# Fitting a nanobody to the C-terminal helix of UreD

The surface covered by this nanobody centered on a helix near the C-terminus of UreD, a urease accessory protein from Sciscionella. It also took in the neighboring strands and the tail beyond the helix.

Target sequence: MRAEASITARPGALHWSEQPPLTVRRTGSDRCHLVASAGGPLGGDELALSLQVQERPLTFATTAATVVQPGPGPARFRVRAELRDACLNWHAGHTVICADADYRADFAIALTGASRLCLRESLSLGRHGEPGGVARTRIRITVDGAPLLDQQTVLDGADPALCGPAGTAGMRFLSTAVLVGHGDLAIPPATERFAALPLEGPGMQILALGETGRAAEQAIDNALTCVFTKTDPP

Starting nanobody: QVQLQESGGGLVQAGGSLRLSCAASGYTFSIFSMGWYRQAPGKEREFVAAINRNGFKEYADSVKGRFTISRDNAKNTVYLQMNSLKPEDTAVYYCAARLDSFDPTRYWGQGTQVTVSS

Here is the predicted structure of the unmutated complex.
Amino acid sequence: MRAEASITARPGALHWSEQPPLTVRRTGSDRCHLVASAGGPLGGDELALSLQVQERPLTFATTAATVVQPGPGPARFRVRAELRDACLNWHAGHTVICADADYRADFAIALTGASRLCLRESLSLGRHGEPGGVARTRIRITVDGAPLLDQQTVLDGADPALCGPAGTAGMRFLSTAVLVGHGDLAIPPATERFAALPLEGPGMQILALGETGRAAEQAIDNALTCVFTKTDPP
Amino acid sequence: QVQLQESGGGLVQAGGSLRLSCAASGYTFSIFSMGWYRQAPGKEREFVAAINRNGFKEYADSVKGRFTISRDNAKNTVYLQMNSLKPEDTAVYYCAARLDSFDPTRYWGQGTQVTVSS
């Protein structure tokens, strides 16, 4: 199945188009949700989302955990966002990568002017008691046309090397945040479960592991509290 | 609608203490980040302290070690315990709420005056 949705946000205007199973709901003046379809994405689905945000903030979130199931091919999710003097807060809920599932996410985000980004994602390798499938995520970010980040991450829940002490140490919940344009940020010290890494330009990537989804997300919440209470204007 | 009401401000001598309270209504208090900001005459509003939904606390450098933020989710109230007060702490203190620490929407109280005499 192939479906596309788009969102255009400008001062005084918020418009969208959608194709099932992609459903967009406005839930606040600056907040939209992508409503999860029944049964979640299957292997072979190709879903695309386009965002254009100009001179305003937008928070884009999901309403519930997304469950990715195996199918005749990979499940693909492509996001393209263009920010012009704008703030995008992308807050995806948990994505569960079931056994034998092949999940591929591709984010392409362009920031121009005084733009800011918080791109947040949470993944679970499998349901309780299973090894999980494969997740491949690519994140590409440009600032004023210059590349800032082009990162590919592959997580294979069946890979013994990934699940050992040098990898996730048996923890199956991963939460990440990518921050761009939020000024100089204090870098918290790394632990076995947490790292904050400066980007080559003005930004940071934060990663947290957890034995529960809540624990991984709490680590990100706490780090973001430090960042945003000092840098956001009132 | 989210409503915030500060109390506990007043006049105090330098070295003294005050405890501010902020009563919240119109939302599910336990899932919000809460914070305190202040504005002295002729200055911009500045961050003082925050506490997120997990109880994690952050402070401005100028108040670290002297001020303590806390929350009581059963009473829908956030507190700011201010010790070792200095004349530089004189300001209107505002309570703020936001759903996430990065949510651009903030809700503000009306403020309470704190005056520290030398």

All structures and outcomes here were computed, not measured, with each effect resting on how a model scored the predicted interface. Each design was built on the best so far, called the parent sequence. Numbering is sequential along each chain, not by an antibody scheme.

## The tail and the start of the helix

The first design changed R to P at position 106, in CDR3. The arginine had hydrogen-bonded to the backbone of target P233 and rested on P234. The design ranked about level with the parent sequence, which was kept. The proline only grazed target R31, but the nanobody shifted, and its D100 and F102 found new partners that may have offset the loss.

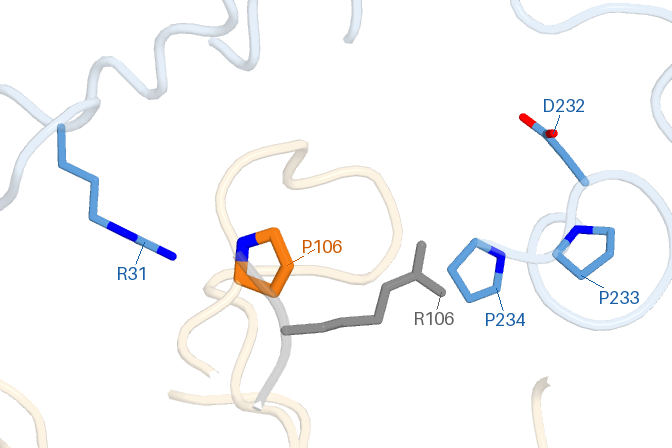
R to P at position 106 near target R31, P233 and P234, with the old side chain gray, the new one orange and target residues blue. These views use one predicted model apiece and draw its polar contacts as dashes; only those that persist from model to model count as bonds in the text.

Next came N to Y at position 54, in CDR2, with R to Y at position 98, in CDR3. The asparagine had touched target Q218 and hydrogen-bonded to N222, while the arginine had formed a salt bridge with target D232. The pair was expected to enhance affinity and became the parent sequence. Binder Y54 lay across target R214, Q218 and D221, whereas Y98 merely brushed target R31. An aromatic ring covering long polar side chains is a plausible source of the gain, though neither substitution was tested alone.

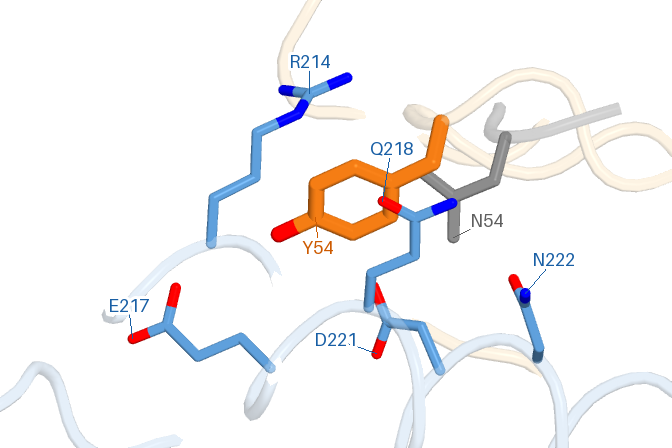
N to Y at position 54, beside target R214, Q218, D221 and N222.

## The middle of CDR3

One design combined S to A at position 101 with P to L at position 104. The serine had hydrogen-bonded to target T225 and touched F228, and the proline had sat against target P57, C87 and N89. It ranked far lower. The alanine still touched F228 but could offer no side-chain hydrogen bond, and the leucine met target P57, C87 and P234. Binder F102 also came away from target L185 and F228. Losing the hydroxyl, the proline's rigidity or both may have unsettled the loop.

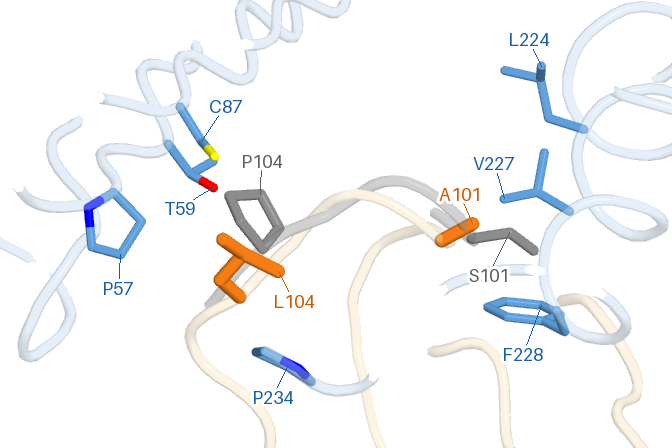
S to A at position 101 and P to L at position 104, with target P57, C87, F228 and P234.

Another paired S to V at position 101 with T to I at position 105. Alongside the serine's bond to target T225, the threonine had hydrogen-bonded to target R31 and T59 and nestled against D30, P57 and L58. The calculation strongly disfavored this design. The valine touched target L224 and F228, and the isoleucine retained D30 and P57, but the hydrogen bonds at both positions vanished. Hydrophobic contact apparently could not replace them.

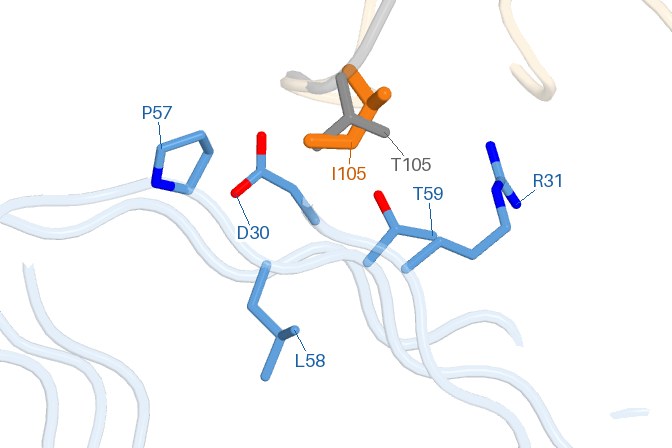
T to I at position 105, among target D30, R31, P57, L58 and T59.

## Both sides of the interface

The substitutions F to I at position 56 and L to I at position 99 were made together. The phenylalanine had lain on target N222 and T225, and the leucine on target R31 and H91. The design was far inferior by the score, and the model could not place it on the target with confidence. Isoleucine lacks a flat ring and branches closer to the backbone than leucine, so either replacement might have fitted poorly.

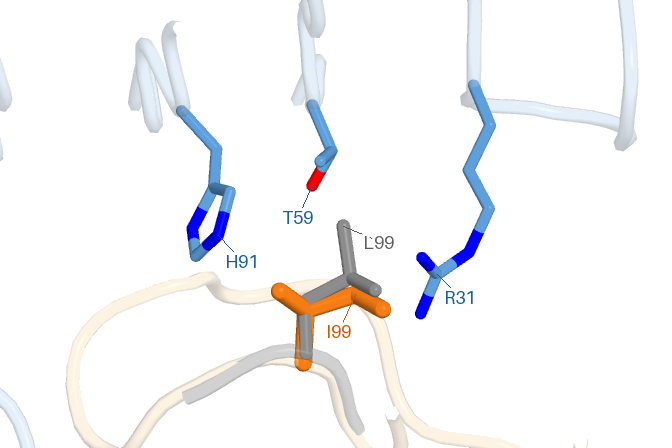
L to I at position 99 near target R31, T59 and H91, with the variant laid onto the parent's pose.

A single substitution followed, R to S at position 106, where the arginine now leaned on target F228. It was predicted to destabilize the complex. The serine scarcely reached target P234, binder S101 lost its hydrogen bond to target T225, and binder E58 left the helix. The long side chain may have steadied this pose, although proline had been tolerated in the starting one.

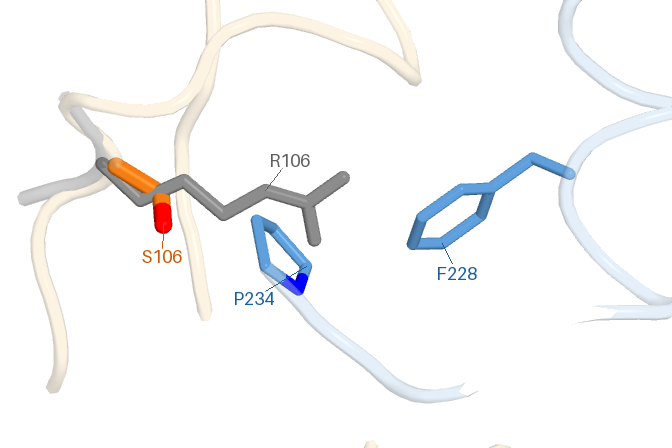
R to S at position 106, with target F228 and P234.

In CDR2, Y to T at position 54 was joined by Y to L at position 59. The first tyrosine had covered target R214, Q218 and D221, and the second had no lasting target contact. This pair ranked much lower. The threonine touched target Q218 and hydrogen-bonded to N222, much like the original asparagine, while the leucine made no steady contact. Binder R53 regained a salt bridge with target D221 but approached the like-charged R120. Losing the ring at 54 could explain the drop, as could a structural role for Y59.

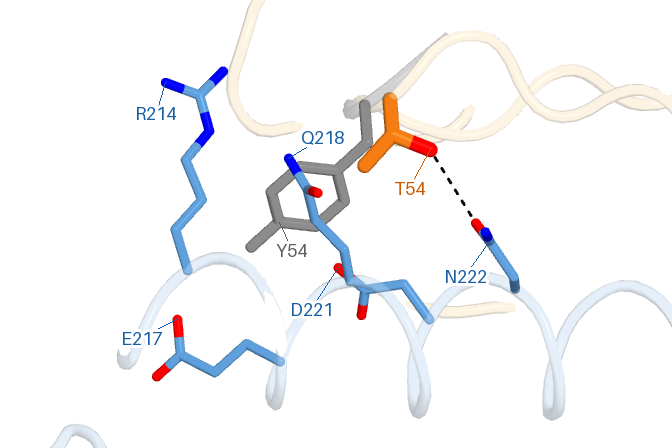
Y to T at position 54, beside target R214, Q218, D221 and N222.

Then came F to S at position 29, in CDR1, with Y to R at position 98, restoring the original residue there. The phenylalanine had no steady target contact, and the tyrosine had only skimmed target R31. The calculation favored the pair, and it became the parent sequence. The serine also stayed clear of the target, but the pose shifted and the arginine settled on target F228. Binder F32 reached target D221, binder Y54 hydrogen-bonded to that aspartate, and framework Y37 bonded to the backbone of target T229. The new seating probably helped, though either substitution could have prompted it.

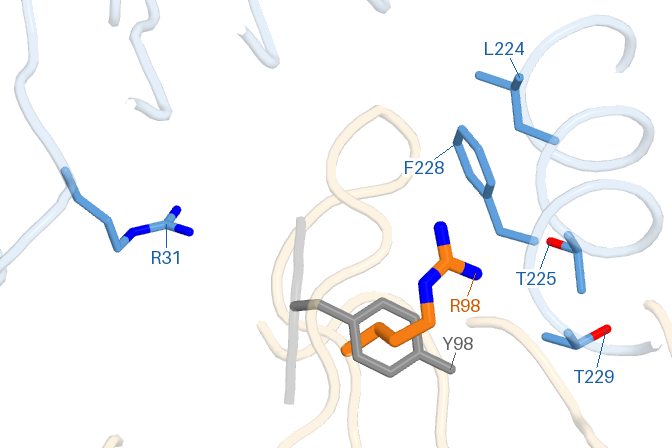
Y to R at position 98, with target R31, L224, T225, F228 and T229.

## Along the helix face

The next design carried N to V at position 52 and S to Y at position 101. The asparagine had hydrogen-bonded to target N222 and T225, and the serine, in the shifted pose, to target R120 and D221. It was expected to reduce affinity sharply, and no reliable placement emerged. Valine cannot make the amide's bonds, and tyrosine may have been too bulky for the serine's space.

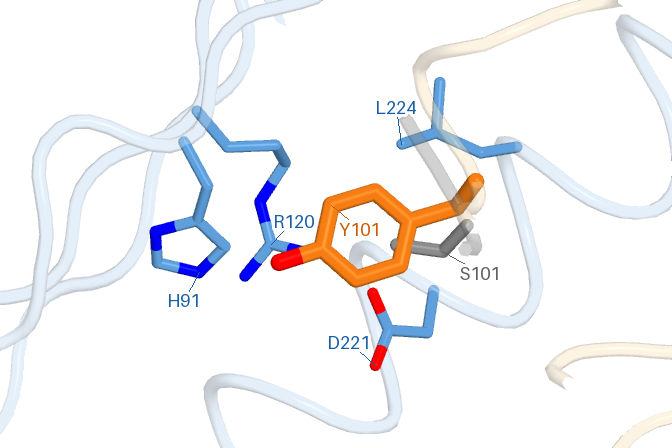
S to Y at position 101 near target R120, D221 and L224, with the variant laid onto the parent's pose.

S to G at position 101 was then tried with Y to F at position 107. The serine had linked target R120 and D221, while the tyrosine had no consistent target partner. The design fell far below the parent sequence in rank. The glycine made only glancing contact with target L224 and F228, and the phenylalanine remained off the interface. Lost hydrogen bonds and a looser loop seem likely causes, though the change at 107 may have contributed.

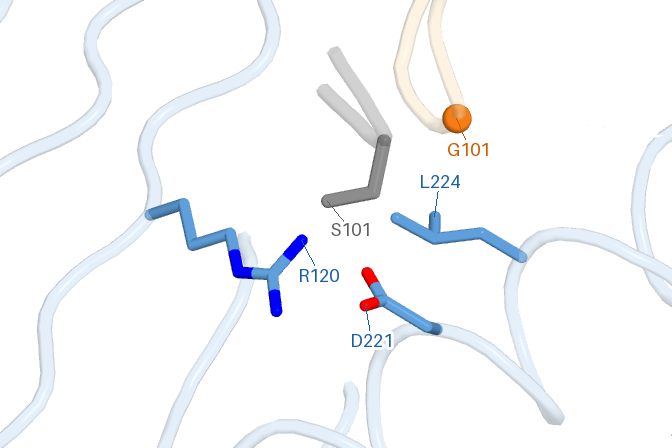
S to G at position 101, with target R120, D221 and L224.

P to V at position 104 was tested alone, replacing a proline that rested on target F228. It was predicted to destabilize the complex greatly. The valine still touched F228, but binder D103 lost a hydrogen bond to target T59, and binder F102 traded target W90 and R120 for C118. Proline probably held the loop in shape, which would also fit the earlier result with leucine.

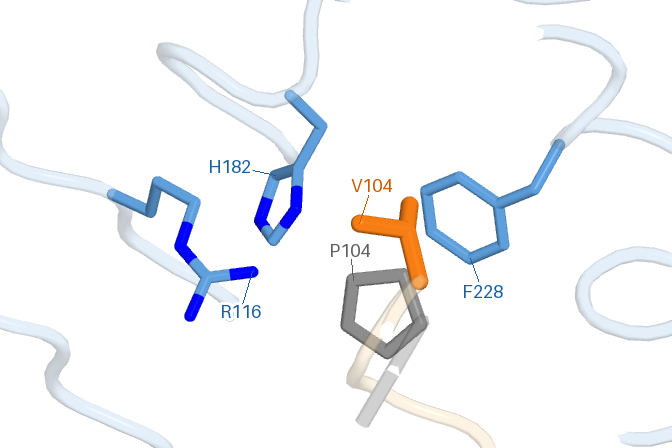
P to V at position 104 near target R116, H182 and F228, with the old binder laid onto the new pose.

Back in CDR2, E to V at position 58 replaced a glutamate that had formed a salt bridge with target K230. This design was superior by the score and became the parent sequence. The valine sat against target T225 and C226, binder N52 added packing on T225, and binder F56 reached target F194. Salt bridges at a protein's surface often contribute little, so a compact hydrophobic contact may have been worth more.

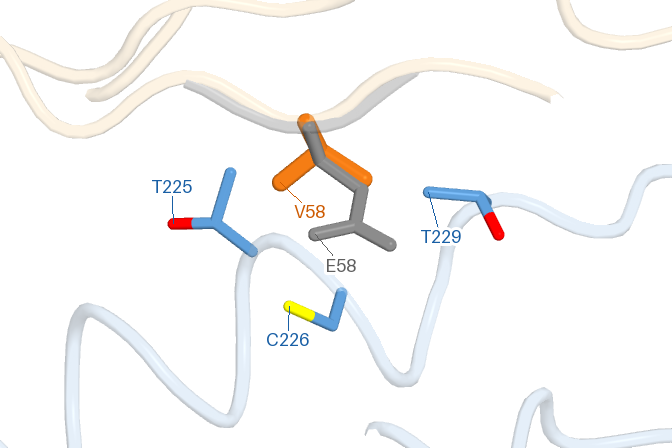
E to V at position 58 near target T225, C226 and T229, with the old binder laid onto the new pose.

Nearby, N to K at position 52 replaced the amide bonded to target N222 and T225. The substitution was heavily disfavored by the calculation, which found no convincing pose. Lysine is longer, charged and unable to accept a hydrogen bond. Like the earlier valine, it presumably could not reproduce asparagine's fit to the helix.

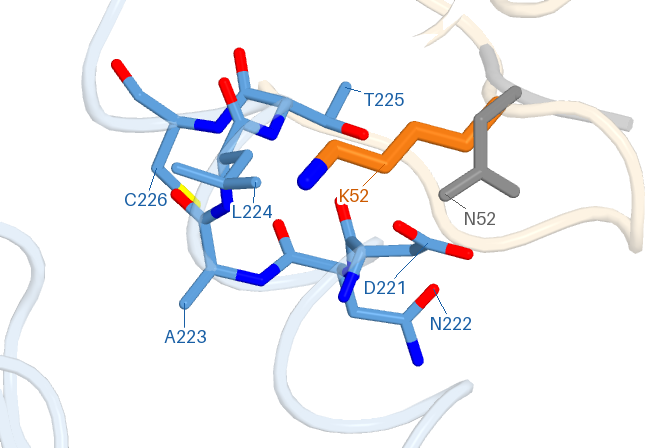
N to K at position 52 near target N222 and T225, with the variant laid onto the parent's pose.

## The helix and its exit

Another design changed R to W at position 106. By now the arginine hydrogen-bonded to the backbone of target F228 and K230 and touched T231. The design ranked lower. The tryptophan made only faint contact with F228 and T231, and binder F56 slipped off target F194 and C226. Arginine's reach and hydrogen-bond donors likely suited the backbone carbonyls exposed at the helix end in this pose.

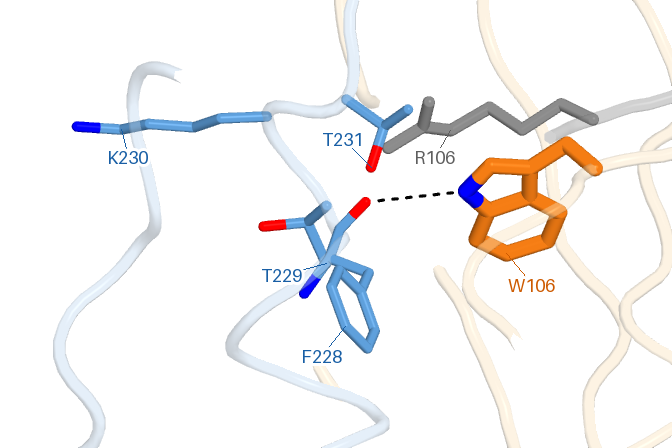
R to W at position 106, with target F228, K230 and T231.

F to Y at position 32 was combined with R to W at position 98. The phenylalanine had touched target D221, while the arginine had bonded to the backbone of target L224 and lain on F228. The pair was expected to reduce affinity substantially. The tyrosine added hydrogen bonds to target T225 and the D221 backbone, but the tryptophan rested on target T229 instead of making the arginine's contacts. Binder F56 and V58 also lost packing, suggesting that the added bulk disturbed the fit.

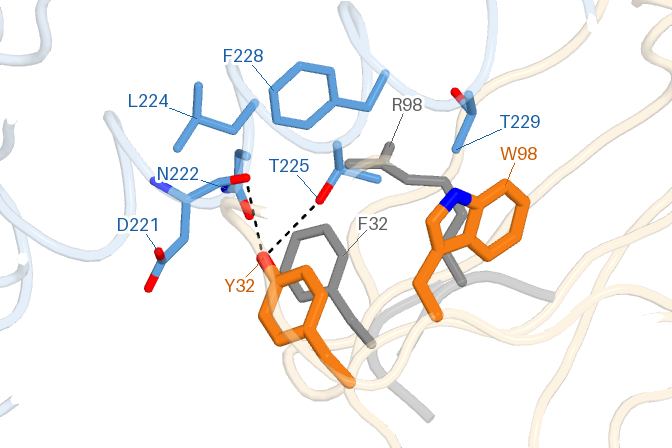
F to Y at position 32 and R to W at position 98, with target D221, L224, T225, F228 and T229.

## What UreD wants from a binder

The best design carried F to S at position 29, N to Y at position 54 and E to V at position 58. It ranked far higher than the start, with a confidently predicted interface.

Final nanobody: QVQLQESGGGLVQAGGSLRLSCAASGYTSSIFSMGWYRQAPGKEREFVAAINRYGFKVYADSVKGRFTISRDNAKNTVYLQMNSLKPEDTAVYYCAARLDSFDPTRYWGQGTQVTVSS

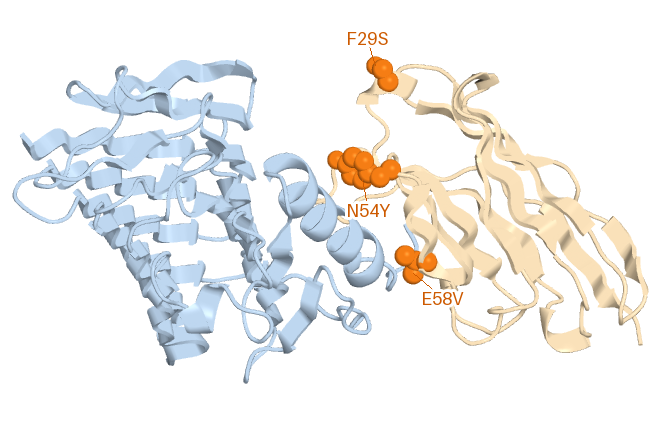
The final complex, with the target pale blue, the binder pale orange and side chains that differ from the start as orange spheres.

The predictions favor a CDR2 that fits the helix closely: asparagine at 52 bonding to target N222 and T225, tyrosine at 54 over Q218 and D221, phenylalanine at 56 against F194 and C226, and valine at 58 on T225 and C226.

In CDR3, they favor serine at 101 between target R120 and D221, proline at 104 on F228 and, in the final pose, arginines at 98 and 106 bonding to the target's backbone. Binder F102, on target N89 and C118, and framework Y37 and F47, on target T229, completed the interface but were never varied. Support for the residues at 54, 56, 98 and 101 came only from paired substitutions.

The calculations argue against replacing the small polar residues at 52 and 101, giving up the proline at 104, or putting tryptophan in place of either arginine. Added hydrophobic contact was favored on the helix surface, but generally not at the cost of the hydrogen bonds anchoring CDR2 and CDR3.